The starting design is an 81-residue minibinder that lays its first strand alongside a strand of the target, the CRISPR-associated protein Csx20 from Polaribacter, with two helices adding side-chain contacts. All structures and binding effects here are computed, not measured.

Target sequence: MKKKVFVLFSHNLVEDQIVELKTTYKVTDIVRLPVELQNLWGNIPPEPKDIVAIIAPIKKWLIAEASISDFVIVQGDFGVTFNIINWCLEQDFIPIYATSKRVHEEEYLPDGSIKISKNFKHVQFRKYQK

Starting binder: SENYPFRFEYIGEEKPGERQILRMFDSHGELLAEMDNEEVLAVYERFVAEEGSDDLDDAVDYMAEAIARRHFGNNYYSVLQ

Here is the predicted structure of the unmutated complex.
């Protein structure tokens, strides 16, 4: 049985995220937004008071492409994210999000300076809970 | 579109003074933003004043938040989750 995840996310997925989707969530297809809709997701305008018409093309695309019990990664503008999560639940889509943690590294360089690196590392996807 | 997770690098003196730089990269190693010596020192001094600590490791966490807020503005919290 094919299981898809639709990616409403500002960034490309990293390998750890892809591995979790394919192994834990048994996803066979990772489906990204078309370019125009990706641009919209990343650039929600701050001026309009109403977002419903602005995000309608994304919902239309999901209706055309997604099936009941497919996953949707939803991370972006707070108001749009809230709206899409609730709408996904109404469609029996499964909205999820990524969690991460900080990783610290330290290195002394030959000139006596210190290099401190901080990374964010993927931990897991989590279902949005009511 | 910028890749997640981000990586932050401080290179400089153990006690910030004259030669330090902070950089932010995406997951592919592309440079997104940087703070020069003057900016890093100003942020470090603010950290010391606000937190009552001069621990460099904690200061670099504070610097990472500062450069990310400067770069992402409107969507800061959504891109660092």
């Amino acid at each position: 049985m094919k299981k898809k995840v639709f990616v409403l996310f500002s960034h490309n997925l990293v390998e750890d995220q892809i591995v979790e989707l394919k192994t834990t969530y048994k996803v066979t297809d990772i489906v990204r937004l078309p370019v125009e809709l990706q641009n919209l997701w990343g650039n929600i305008p701050p001026e309009p008071k109403d977002i419903v018409a602005i995000i309608a093309p994304i919902k239309k695309w999901l209706i055309a492409e997604a099936s009941i019990s497919d996953f949707v990664i939803v991370q972006g503008d707070f108001g749009v994210t809230f709206n899409i999560i609730n709408w996904c639940l109404e469609q029996d889509f499964i909205p999820i999000y990524a969690t991460s943690k900080r990783v610290h590294e330290e290195e002394y360089l030959p000139d006596g300076s210190i290099k401190i690196s901080k990374n964010f590392k993927h931990v897991q996807f989590r279902k949005y809970q009511k | 579109s910028e890749n997640y997770p981000f990586r932050f690098e401080y290179i400089g003196e153990e006690k910030p003074g004259e030669r330090q730089i902070l950089r932010m990269f995406d997951s592919h190693g592309e440079l997104l933003a940087e703070m020069d010596n003057e900016e890093v020192l100003a942020v470090y001094e603010r950290f010391v004043a606000e937190e009552g600590s001069d621990d460099l490791d904690d200061a670099v966490d504070y610097m990472a938040e500062a450069i990310a807020r400067r770069h992402f503005g409107n969507n800061y919290y959504s891109v660092l989750q």

Binder F6, F8, Y10 and G12 form backbone hydrogen bonds with target F120, K118, I116 and I114. On the binder's second helix, D57 and D61 form salt bridges with target K118, while on its third, Y77 and L80 rest against target F78 and F120. Each candidate is compared with the parent sequence, meaning the best design so far.

In the presence of G12L and E14L, predicted binding appears unaffected. At the strand's end, binder L12 keeps the backbone pairing and adds packing against target I114. In the following loop, L14 trades glutamate's contacts with target Y108 and I114 for G112 and S113. Gains and losses may cancel, and the parent sequence stays.

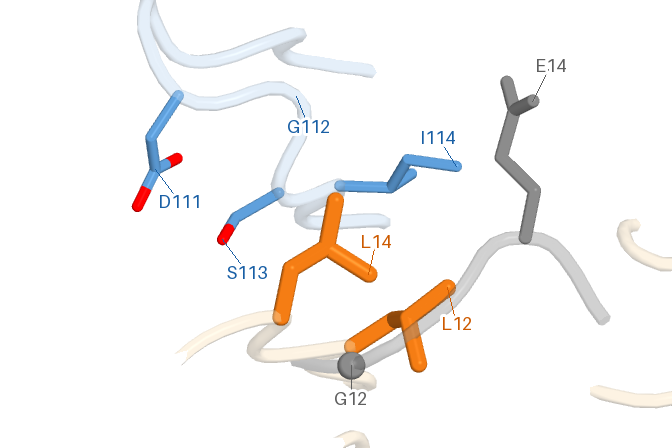
G12L and E14L near target G112, S113 and I114, with old side chains gray, new ones orange and target residues blue. Here and below, any dashes link polar atoms that lie close in one sampled model; the text follows the consensus of the predictions, so the two can differ.

The modelled interface after P5L is plausibly more stable. Proline in this strand position already touches target V14 and F120, but has no amide hydrogen to donate. Leucine keeps both contacts, reaches target K121 and adds a backbone hydrogen bond with F120, so it probably helps both packing and strand pairing. P5L is carried forward.

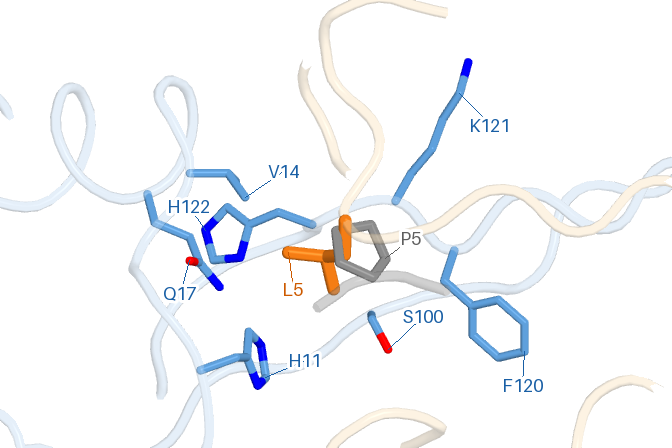
P5L beside target V14, F120 and K121.

Together, E2R and Y4E seem to enhance predicted affinity. In the binder's N-terminal loop, E2 has no steady partner, whereas R2 forms salt bridges with target E15 and D16 and a backbone bond with D16. Binder E4 only grazes target K121, where tyrosine packed, but binder N3 now engages K121 and H122. Matching the acidic patch is a likely explanation, though neither mutation is tested alone. Both are kept.

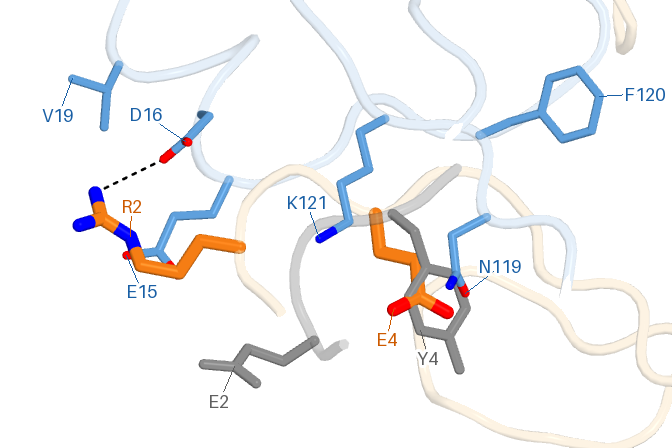
E2R and Y4E with target E15, D16 and K121.

Against the parent sequence, the combination of F6Y, R70Q, N75D and L80F is predicted to bind better. On the binder strand, Y6 adds a hydrogen bond to its packing on target H11. Loop residue D75 bonds to target S10 instead of the W41 backbone. In the helices, F80 meets target F120 as leucine did, and position 70 still has no steady contact. Binder F72 and S78 also pick up target H11. The credit cannot be divided, and all four go forward.

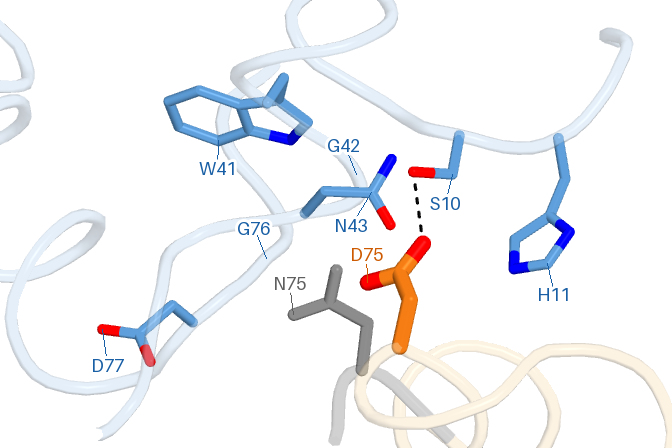
N75D near target S10, H11 and W41.

D75N with Y77V makes computed binding weaker. Binder N75 leaves target S10 for G42 and N43. Valine keeps a contact with target G76 but loses tyrosine's packing on D77 and F78 and its hydrogen bonds to the G76 and D77 backbone. Either loss could matter, and neither mutation is kept.

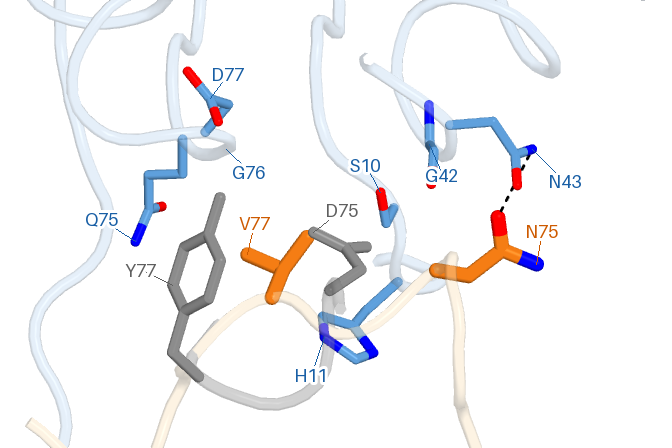
D75N and Y77V among target S10, N43, G76 and D77.

With E9F and F80L, predicted binding appears greatly diminished. On the strand, binder F9 lies against target K115 and S117 but cannot replace glutamate's salt bridge to K115. Binder L80 still touches target F120, with a smaller, nonaromatic side chain. The lost charge pair is a reasonable suspect, although the effects are not separated.

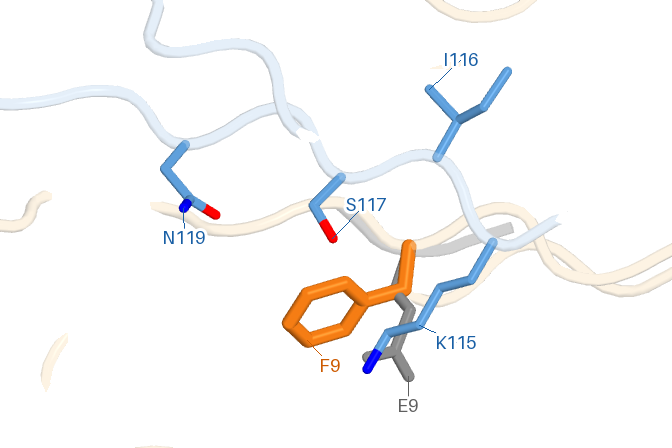
E9F beside target K115 and S117.

After E4Y, R7S, D57G and Y77H, the modelled interface is plausibly less stable. Binder Y4 gains packing and S7 hydrogen-bonds to target N119, but G57 gives up the salt bridge to target K118, and H77 retains only target F78. Binder R2 and N3 also lose contacts, so the cost may be spread over several sites.

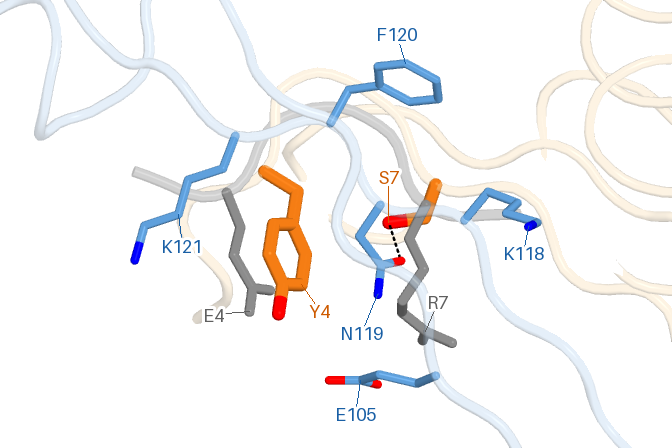
E4Y and R7S near target N119, F120 and K121.

S78Q seems to leave predicted affinity intact. Serine on the third helix hydrogen-bonds to target H11. The longer glutamine bonds to the target S10 backbone instead and lies against F9, H11 and G76. Touching more residues brings no clear benefit, so serine stays.

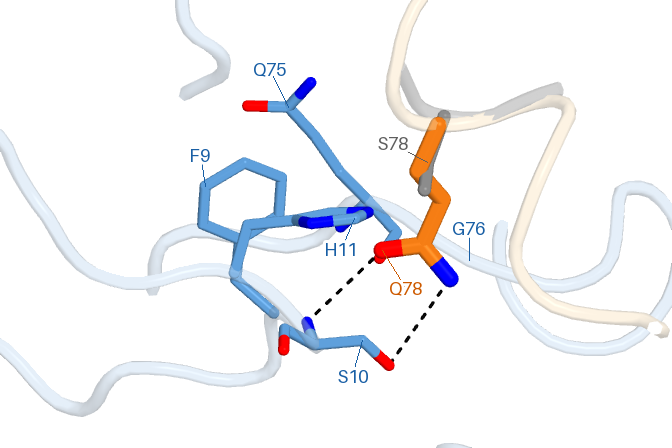
S78Q among target F9, S10, H11 and G76.

Y77H alone is predicted to match the parent sequence. Histidine loses tyrosine's contacts with target D77 but keeps the F78 packing and the bond to the G76 backbone. Either polar ring appears adequate, which suggests that Y77H alone does not explain the earlier four-mutation setback. Tyrosine stays.

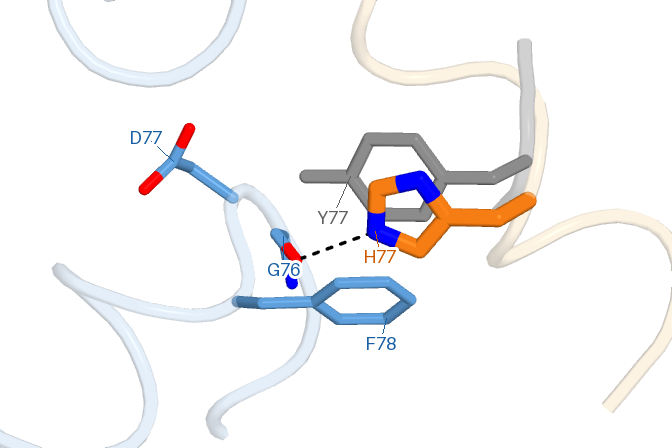
Y77H beside target G76, D77 and F78.

E14F plus D61A makes computed binding weaker. Binder F14 keeps target I114 but loses Y108, while A61 gives up salt bridges to target R102 and K118. Since the E14L candidate lost the same Y108 contact without an overall penalty, D61A is the likelier cause, though that remains an inference.

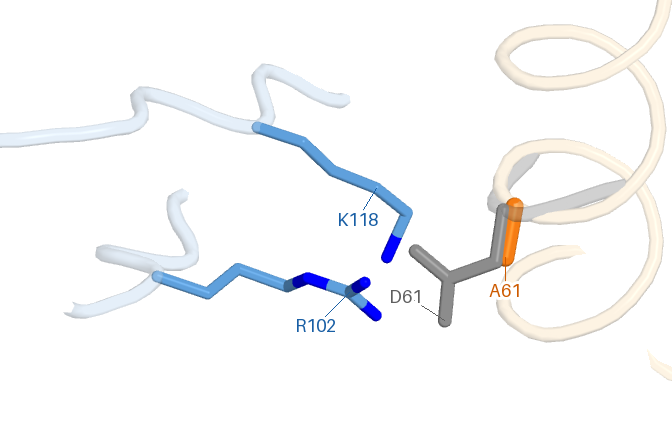
D61A facing target R102 and K118.

In the presence of L5S, predicted binding appears sharply diminished. Serine preserves the backbone bond with target F120 but loses leucine's packing against V14, F120, K121 and H122. Binder R2 and N3 shed contacts too. This single mutation suggests that strand pairing is not enough here, and that leucine's nonpolar bulk also steadies the neighboring loop.

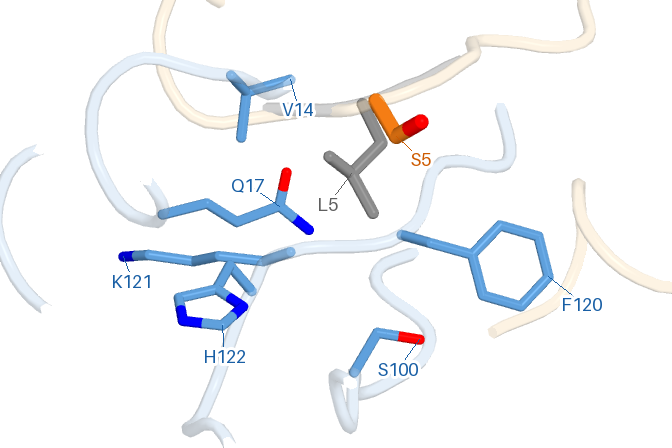
L5S among target V14, F120, K121 and H122.

The modelled interface after E4N, L5E, Y10F and F72I is plausibly far less stable. Binder N4 and E5 only brush target V14, F10 loses its packing on target I114, and I72 no longer holds target H11. Placing a charge in leucine's largely nonpolar site is probably costly, in keeping with L5S, but the other mutations may contribute.

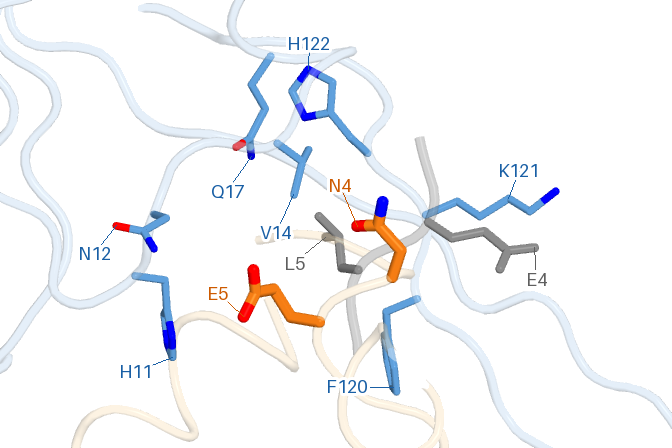
L5E and E4N near target V14, F120 and K121.

D57N seems to leave predicted affinity unchanged. Asparagine keeps the backbone hydrogen bond to target K118, and removes both the salt bridge to it and a close like-charge pairing with target E106. Those changes may offset each other. The parent sequence keeps aspartate.

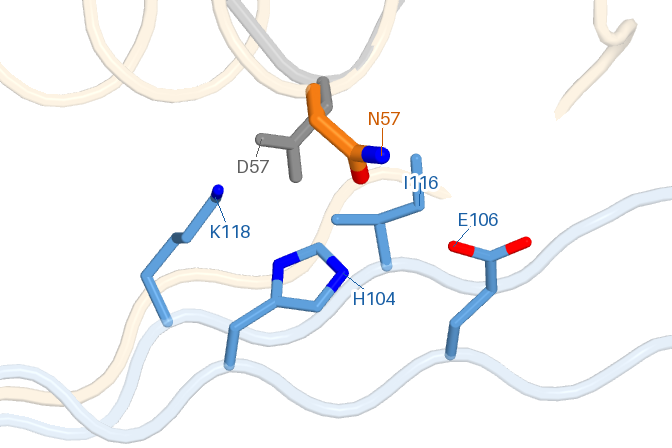
D57N near target H104, E106 and K118.

Compared with the parent sequence, R2Y with F72Y is predicted to bind far worse. Binder Y2 still leans on target E15 but loses the salt bridge and the backbone bond with D16. Binder Y72 keeps its packing on target H11 and adds a hydrogen bond, so the contacts point more toward the loss of arginine, without isolating it.

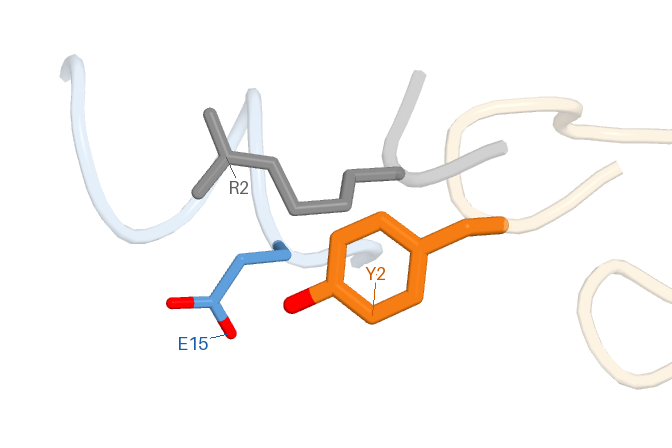
R2Y beside target E15.

Combining N3Q, Y10F, D57S and D75N makes computed binding much weaker. Binder Q3 loses asparagine's side-chain bond to the target H122 backbone, and F10 again loses target I114. Binder S57 swaps its salt bridge for hydrogen bonds to target H104 and K118, while N75 leaves target S10 for G42. The contacts do not single out a cause.

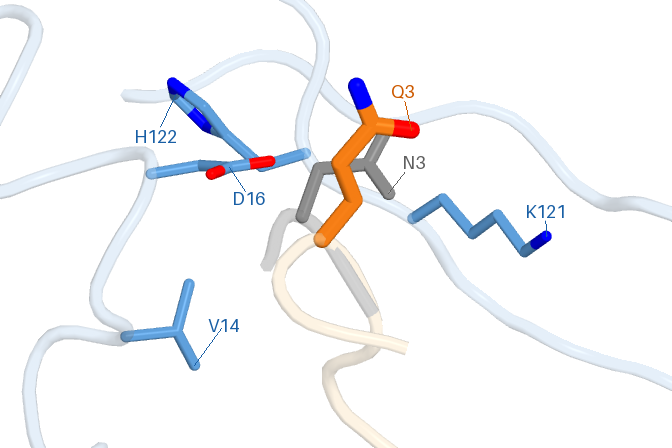
N3Q near target D16, K121 and H122.

With L5V and R7M, predicted binding appears greatly diminished. Binder M7 rests on target N119 as arginine did, but V5 scarcely reaches target F120 and loses the backbone bond there. If valine is responsible, being hydrophobic is not sufficient, and the site needs leucine's reach or shape.

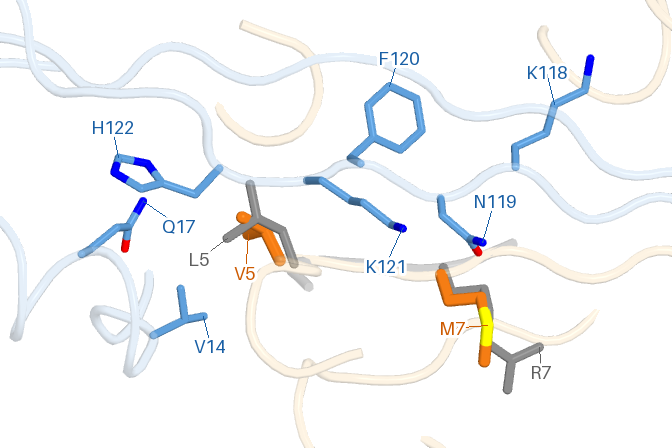
L5V and R7M near target V14, N119 and F120.

The best design overall is the candidate carrying E2R, Y4E, P5L, F6Y, R70Q, N75D and L80F. It is predicted to bind far better than the start, with a confidently modelled interface.

Final binder: SRNELYRFEYIGEEKPGERQILRMFDSHGELLAEMDNEEVLAVYERFVAEEGSDDLDDAVDYMAEAIARQHFGNDYYSVFQ

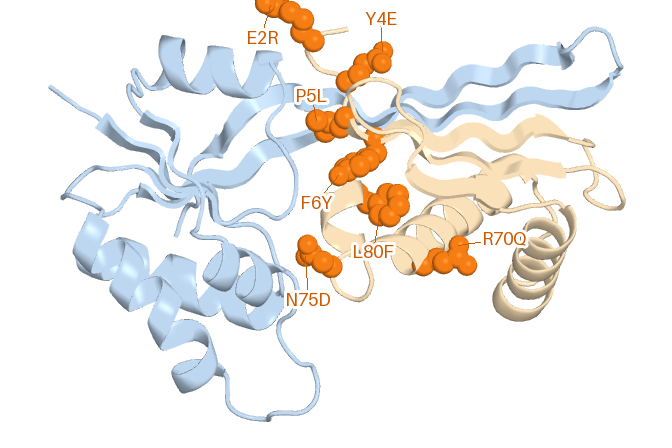
The whole final complex, with the target pale blue, the binder pale orange and side chains that differ from the start as orange spheres.

For this target, the predictions favor a binder strand paired along target I114 to F120, with backbone bonding extended to H122. The clearest side-chain preference is leucine at binder position 5, against target V14 and F120. Evidence from combined mutations supports arginine at 2 beside target E15 and D16, and acidic residues at 9 for target K115 and at 61 for target R102 and K118. Binder Y6, D75 and F80 are favored as part of a group, meeting target H11, S10 and F120.

There is room for tyrosine or histidine at binder position 77, aspartate or asparagine at 57, and serine or glutamine at 78. The predictions argue against proline, short or charged side chains at 5, and against trading the salt bridges at 2, 9 and 61 for packing alone.